User: How does a binder cover exposed phenylalanines when they are surrounded by arginines, asparagines and other polar residues? That is the problem at this site on a WG repeat-containing protein from Chryseolinea serpens.

Target sequence: MHPEDQNRFRIVDGDRIGFINTFGEVVIAPVFRNANTFSEGLCAARKNGLFGFIDVQGNFVIPPQFDFATQFNEGFAIAFKNGKSFYIDRNGNSPFHNPFQTIRAFQNGRAYVTTYSEKMGVINIKGELLIDTVFSQIDKMIDHRAIVRACRMIPV

Starting 67-residue minibinder: MKEVKFGGVKLLGAKRKKDKDGNEYIVVEYIDENKKFKKYKFYKDLEKEDFDFFEEFLKDLGVFKEE

Modelled complex:
């Protein structure tokens, strides 16, 4: 038994998903029909038709409540509920009050979003819009190369 | 195809597509709570591990259309 090993690797046993540690020991038994991978100590896992997040011991720390959820990246995950997507923090709370139509995972302290008016934007980890003059002049820009370039140019 | 209920929306189907620059995404088609047809795009290039998981999940729900 290796209690100090906090690493968790996804395994599939039939149609169920569980997790082993670095030493190949089963730490979370294969009981989930749907479970993502661990990131930042948490894993999206489905119970009774809804996603929550489990810790490395397999205990739900964010109770099942979402239709779908992504990995945590830089302290945030994306949750889906009733056709809407929003960021959640590690407590399962939605820390940003601005509604976004489409959102993406945080990378290097930045995340791409679209508004319901379909304008593109980049937010920082405080949820503040970072506006590049290129984006402010392009109402219909959905060009991933331009978005990536703008993210590299905008101070975090 | 049988309608799949998913929270407060009805999933009609999902499939893998590419945009004009070759970036892969999954488009999910659904009927929202106001009975309006909607689409949601989930891109691979910034969310790659979640992309594979989302596809796996949609296949498990029976709404993913193979090419």
């Amino acid at each position: 038994m290796h209690p100090e090993d906090q690493n968790r690797f996804r395994i599939v046993d039939g149609d169920r998903i569980g997790f082993i540690n670095t030493f190949g020991e089963v730490v979370i038994a294969p009981v989930f029909r749907n479970a993502n991978t661990f990131s930042e100590g948490l894993c999206a896992a489905r119970k009774n038709g809804l996603f929550g997040f489990i810790d490395v011991q397999g205990n739900f720390v964010i109770p099942p409540q979402f239709d779908f959820a992504t990995q945590f990246n830089e302290g945030f995950a994306i949750a889906f509920k009733n056709g809407k997507s929003f960021y959640i923090d590690r407590n399962g709370n939605s820390p940003f009050h601005n509604p976004f139509q489409t959102i993406r995972a945080f990378q290097n302290g930045r995340a791409y979003v679209t508004t319901y008016s379909e304008k593109m934007g980049v937010i920082n980890i405080k949820g503040e819009l970072l506006i590049d003059t290129v984006f402010s002049q392009i109402d219909k820009m959905i060009d991933h190369r331009a978005i990536v370039r703008a993210c590299r140019m905008i101070p975090v | 195809m049988k309608e799949v209920k998913f929270g407060g929306v009805k999933l009609l189907g999902a499939k893998r597509k590419k945009d004009k620059d070759g970036n892969e995404y999954i488009v999910v088609e659904y009927i929202d709570e106001n009975k309006k047809f909607k689409k949601y795009k989930f891109y691979k290039d910034l969310e790659k591990e979640d992309f594979d998981f989302f596809e796996e999940f949609l296949k498990d729900l029976g709404v993913f259309k193979e090419e």

Advisor: It has to bury the rings while offering partners to nearby polar groups. The starting binder lays a helix across target Phe51 and Phe68, and a strand against target Phe80. Every structure here is computed, and every binding outcome is inferred from those models rather than measured. Each mutant is compared with its parent, the best design so far.

User: What do K41F and E47L do?

Advisor: Predicted affinity is about the same, so the parent stays. Binder Lys41 only grazes target Thr102, and Phe41 finds no lasting partner, while either residue at 47 just brushes target Ala105. The binder shifts and its Tyr30 loses a hydrogen bond to the target backbone, at no evident net cost.

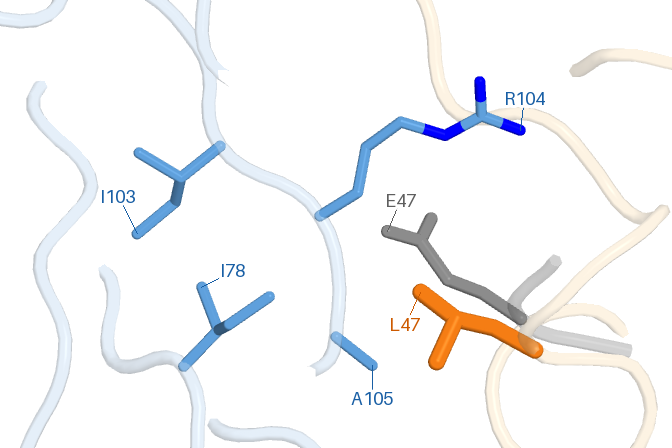
E47L near target Arg104 and Ala105, with the old side chain gray, the new one orange and target residues blue. Here and below, any dashes link polar atoms that lie close in one sampled model; the discussion ignores those that don't recur across predictions.

User: And D50S with F57Y?

Advisor: This mutant matches the parent in silico and is not kept. Binder Ser50 preserves the aspartate's hydrogen bonds to target Asn36 and the Gln71 backbone, though not its packing against Gln71. Binder Tyr57 sits where phenylalanine does and adds a hydrogen bond to target Arg46. Both seem to conserve the chemistry that matters.

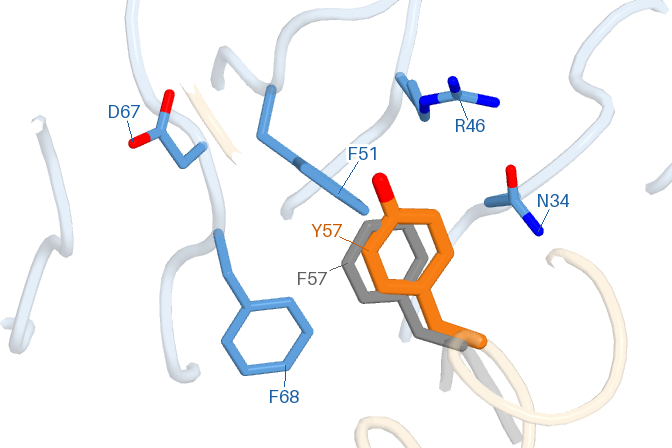
F57Y among target Asn34, Arg46, Phe51 and Phe68.

User: What about D50L, F53A and F57Y?

Advisor: The mutant is predicted to bind far worse, and no reliable placement emerges. Leucine cannot make binder Asp50's side-chain hydrogen bonds, and alanine removes the ring covering target Phe51 and Phe68. Either loss could be responsible, given that F57Y is tolerated alongside D50S.

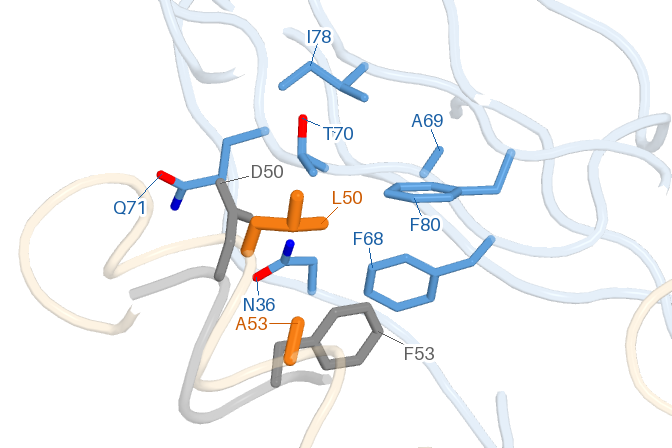
D50L and F53A overlaid on the parent's pose, near target Asn36, Phe68 and Gln71.

User: How do G8N, V9I and E49Q fare?

Advisor: They outperform the parent in silico, and this mutant becomes the new parent. Binder Gln49 trades a hydrogen bond to target Gln71 for one to Asn36, and rests against Thr37 and Gln71. Binder Asn8 keeps its backbone hydrogen bond to target Asn82 and adds packing there, while Ile9 touches Asn82 as valine does. A closer fit to these polar residues may explain the gain, but no substitution can be credited alone.

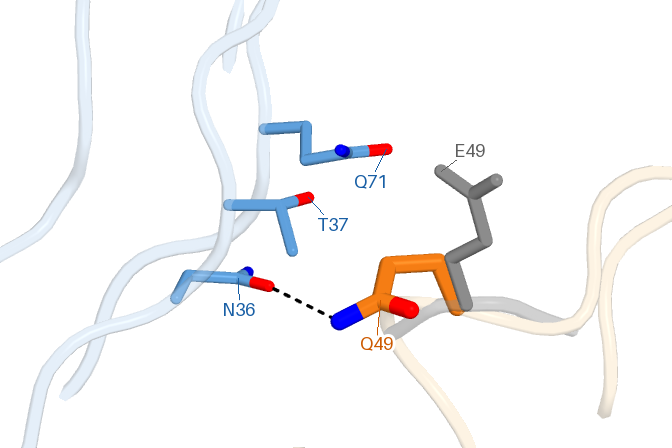
E49Q beside target Asn36, Thr37 and Gln71.

User: What happens with F6L, E47L and D50N?

Advisor: Predicted affinity is lower. Binder Leu6 still meets target Asp67, Leu47 has no steady partner, and Asn50 keeps the hydrogen bonds but stops packing against target Gln71. The binder moves, and its Tyr40, Phe42 and Tyr43 lose contact with target Phe80, Thr70 and Arg104, respectively. That loosened strand may be the cost.

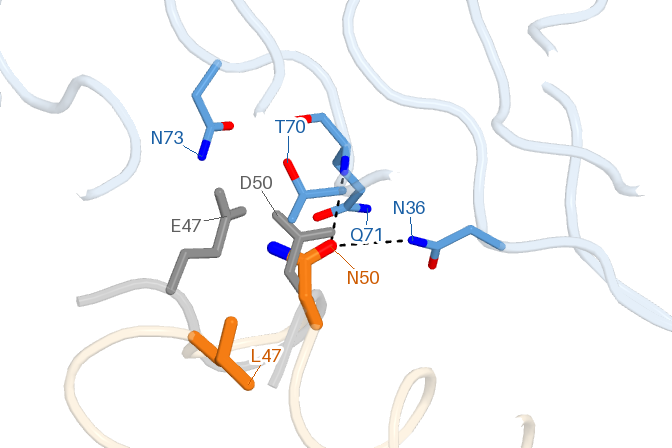
D50N and E47L near target Asn36, Thr70, Gln71 and Asn73.

User: And D50Q with L61W?

Advisor: The pair is predicted to destabilize the complex severely, leaving no trustworthy pose. Glutamine lengthens and neutralizes binder Asp50, and tryptophan adds bulk where binder Leu61 only skims target Arg46. Crowding is plausible, but there are no contacts to confirm it.

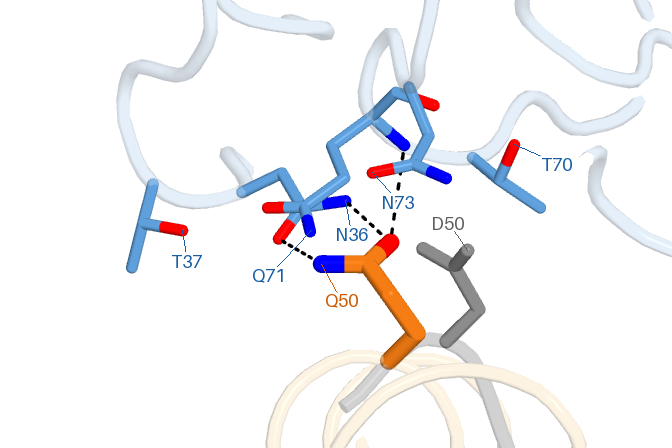
D50Q near target Asn36, Thr70 and Gln71.

User: What about K35G and E47L?

Advisor: Predicted binding is essentially unchanged, and the parent stays. Binder position 35 has no stable target contact either way. Binder Leu47 now settles against target Asn73, which glutamate hardly reaches, but this peripheral contact appears to add little.

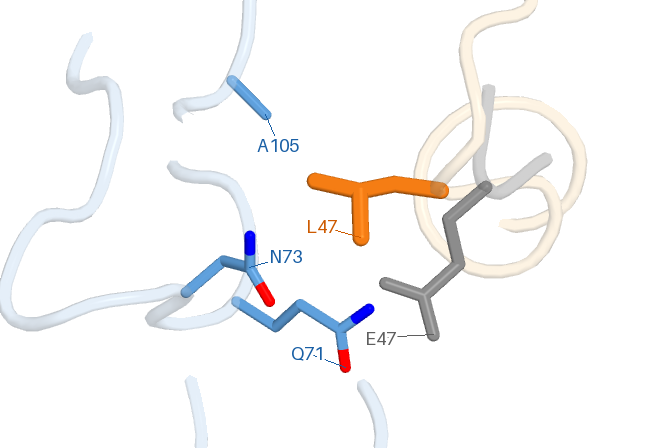
E47L beside target Gln71, Asn73 and Ala105.

User: How does Y43E with D60H compare?

Advisor: It underperforms by a wide margin in silico. Binder His60 still touches target Arg33 and Asn34, but loses aspartate's salt bridge to the former and hydrogen bond to the latter. Binder Glu43 replaces ring packing against target Arg104 with a salt bridge. A new charge pair apparently cannot make up for what the two substitutions remove.

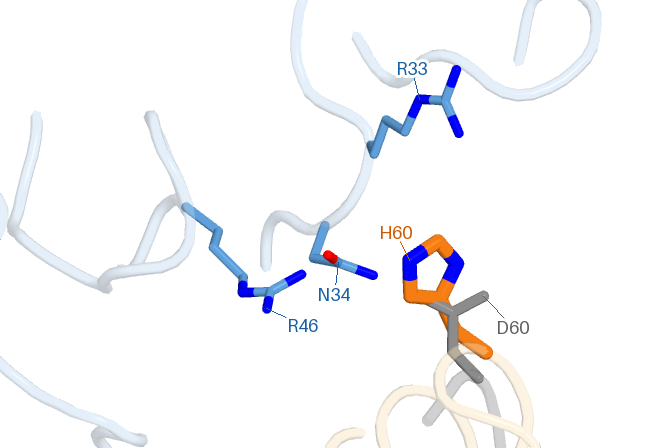
D60H near target Arg33, Asn34 and Arg46.

User: What do K44F, F54L and F57V do?

Advisor: Predicted affinity is much lower. Binder Val57 keeps target Asn34 and Phe51 but no longer reaches Arg46 or Phe68. Binder Leu54 still meets target Phe68, and position 44 stays unengaged. The pose shifts, breaking binder Asn8's backbone hydrogen bond to target Asn82. The smaller helix side chains probably underfill the aromatic patch.

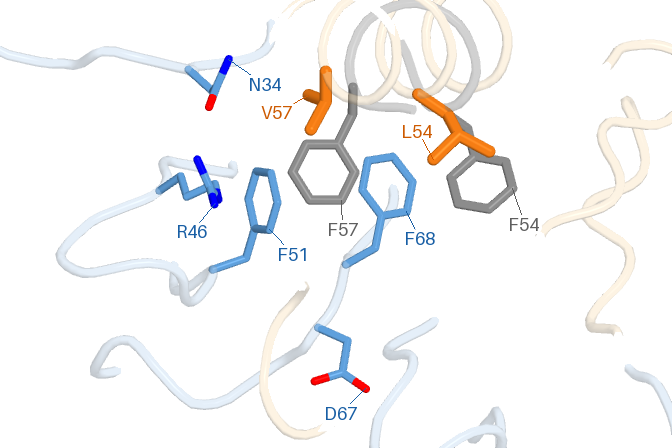
F57V and F54L near target Arg46, Phe51 and Phe68.

User: And Y43T, F53H and F54P?

Advisor: This mutant is predicted to bind much worse, with no dependable pose. It replaces binder rings that lie against target Arg104, Phe51 and Phe68. Histidine is more polar than phenylalanine, and proline lacks the backbone NH a helix needs, so both packing and folding may suffer.

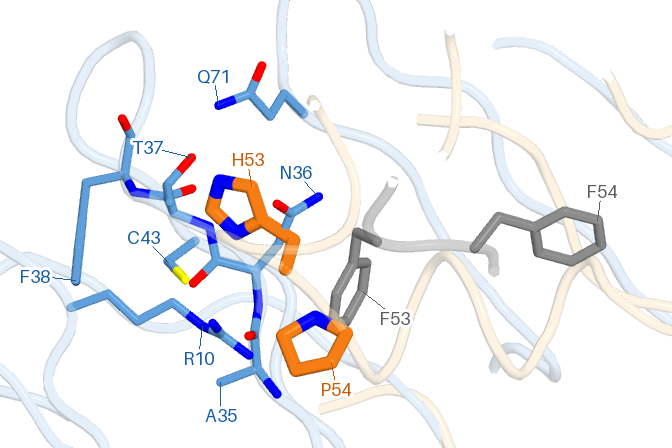
F53H and F54P overlaid on the parent's pose, near target Ala35, Asn36 and Thr37.

User: What about Y40W with F42H?

Advisor: The mutant underperforms in silico. Binder Trp40 stays on target Phe80 but gives up tyrosine's contact with Thr102 and hydrogen bond to Ser85. Binder His42 loses phenylalanine's hold on target Thr70 and Phe80. Simply having rings on this strand seems insufficient, with their shape and polarity also counting.

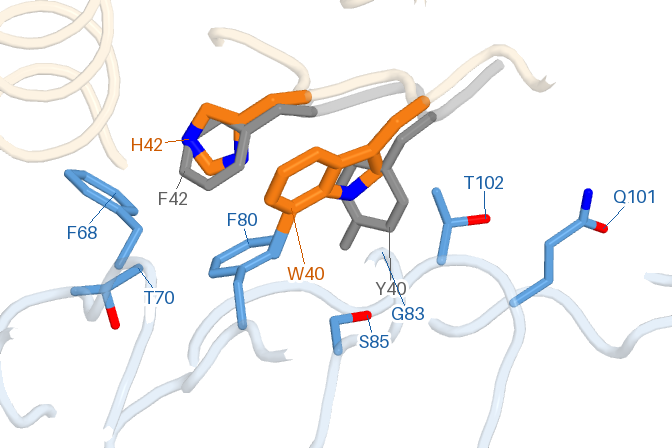
Y40W and F42H near target Thr70, Phe80, Ser85 and Thr102.

User: How do E33V and D50E fare?

Advisor: They are predicted to destabilize the complex. The local contacts do not explain it, since binder Glu50 keeps aspartate's partners and Val33 gains packing against target Asn82. Elsewhere, binder Tyr40, Phe42 and Leu46 lose target Thr102, Thr70 and Gln107, respectively. Perhaps the longer acid fits only by displacing its neighbors.

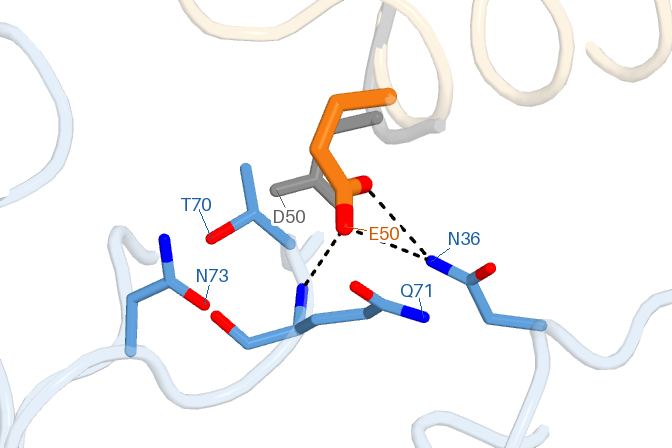
D50E beside target Asn36, Thr70 and Gln71.

User: And D45S with D50Y?

Advisor: Predicted affinity falls steeply. Binder Tyr50 reaches target Ile78 and Ala105 but forfeits the hydrogen bonds to Asn36 and the Gln71 backbone. The binder shifts, its Gln49 also lets go of target Asn36, and Ser45 loses an already faint contact. A bulky ring seems ill-suited to this polar spot.

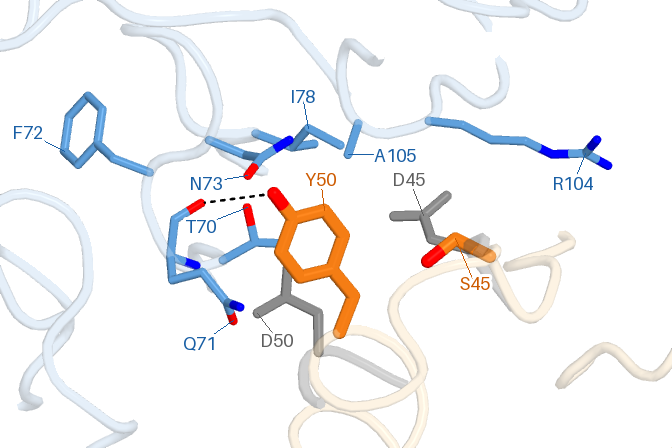
D50Y and D45S near target Gln71, Ile78, Arg104 and Ala105.

User: What happens with N8T, Y40V and Y43E?

Advisor: The mutant is predicted to bind worse. Binder Thr8 adds a hydrogen bond to target Asn82, but Val40 loses target Phe80, Ser85 and Thr102. Binder Glu43 also leaves target Arg104, forming no salt bridge this time. Removing the tyrosines likely outweighs the added bond.

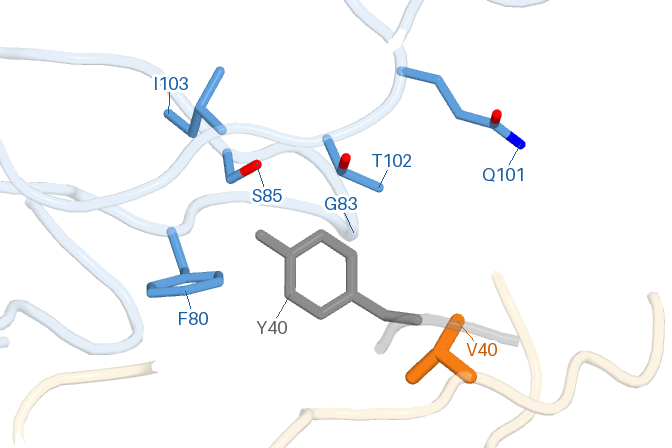
Y40V near target Phe80, Ser85 and Thr102.

User: What about F53N and D60S?

Advisor: Together they underperform heavily in silico. Binder Asn53 retains only target Asn36, abandoning Asn34, Ala35, Phe51 and Phe68. Binder Ser60 still hydrogen-bonds to target Asn34 but has no charge to pair with Arg33. The pose shifts, plausibly because both nonpolar burial and a salt bridge are gone.

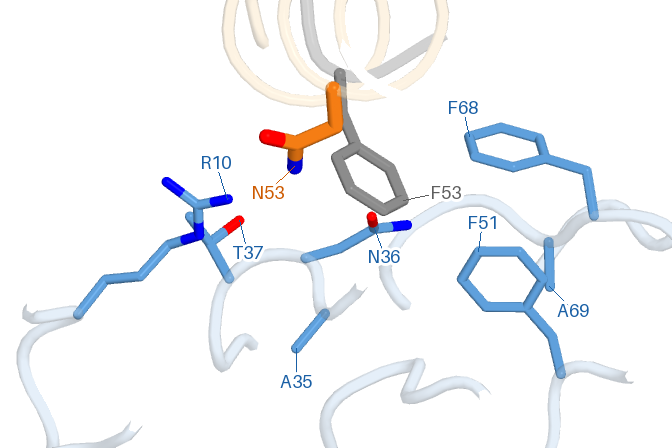
F53N near target Asn36, Phe51 and Phe68.

User: And F6Y with D60N?

Advisor: Predicted affinity is lower. Binder Tyr6 gains hydrogen bonds to the target backbone at Gly49 and Asp67, whereas Asn60 scarcely reaches target Arg33 and Asn34. Asparagine is about the size of aspartate, which points to lost charge, although F6Y may contribute.

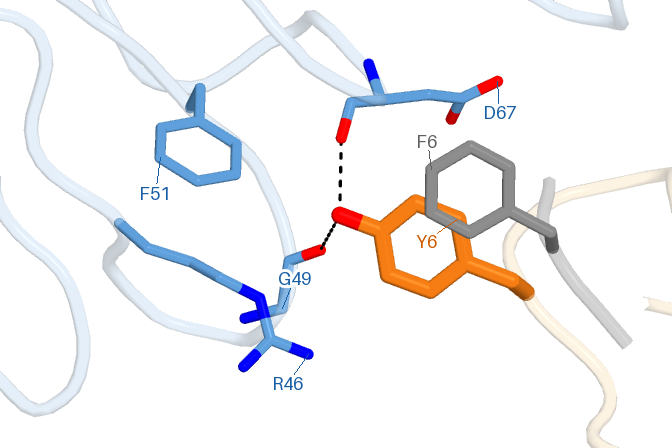
F6Y beside target Gly49 and Asp67.

User: What do F6L and N34D do?

Advisor: They are predicted to stabilize the complex, and both are carried forward. Binder Leu6 lies against target Asp67 just as phenylalanine does, and binder position 34 has no lasting target contact before or after. The contacts do not explain this gain. It does suggest that F6L alone is not to blame for the loss seen with E47L and D50N.

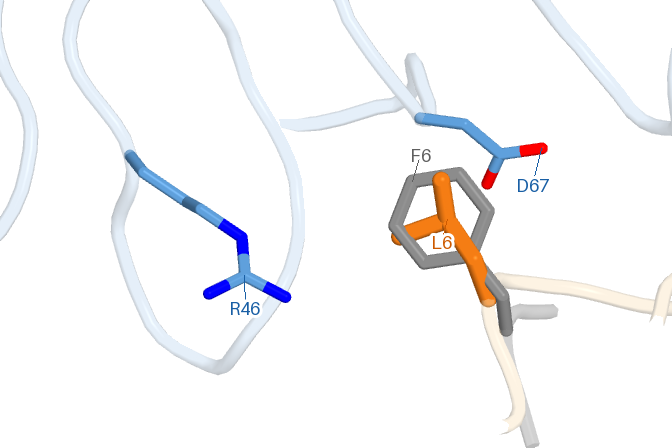
F6L near target Arg46 and Asp67.

User: Which design is best overall?

Advisor: The one carrying F6L, G8N, V9I, N34D and E49Q. It is predicted to bind far better than the start, with a confidently modelled interface.

Final sequence: MKEVKLGNIKLLGAKRKKDKDGNEYIVVEYIDEDKKFKKYKFYKDLEKQDFDFFEEFLKDLGVFKEE

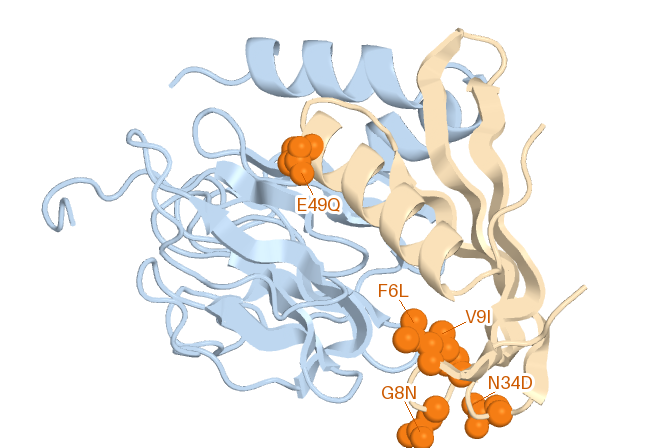
The final complex, with the target pale blue, the binder pale orange and side chains that differ from the start as orange spheres.

User: So what does this target want from a binder?

Advisor: The predictions favor large aromatic side chains on the helix, with binder Phe53, Phe54 and Phe57 covering the patch formed by target Phe51 and Phe68. Tyrosine appears tolerated at 57. On the binder's strand, they favor Tyr40 and Phe42 against target Phe80, and Tyr43 against target Arg104.

Around those rings, they favor well-fitted polar partners. Binder Asp60 supplies a negative charge for target Arg33, and binder position 50 suits a short hydrogen-bonding residue, aspartate or serine, facing target Asn36 and the Gln71 backbone. Binder Asn8, Ile9 and Gln49 are favored as a group, as are Leu6 and Asp34.

The predictions disfavor shrinking the interface rings or making them much more polar, putting proline in the helix, neutralizing binder position 60, and placing asparagine or anything larger at 50. Because the substitutions all come in combinations, each preference for a single position remains an inference.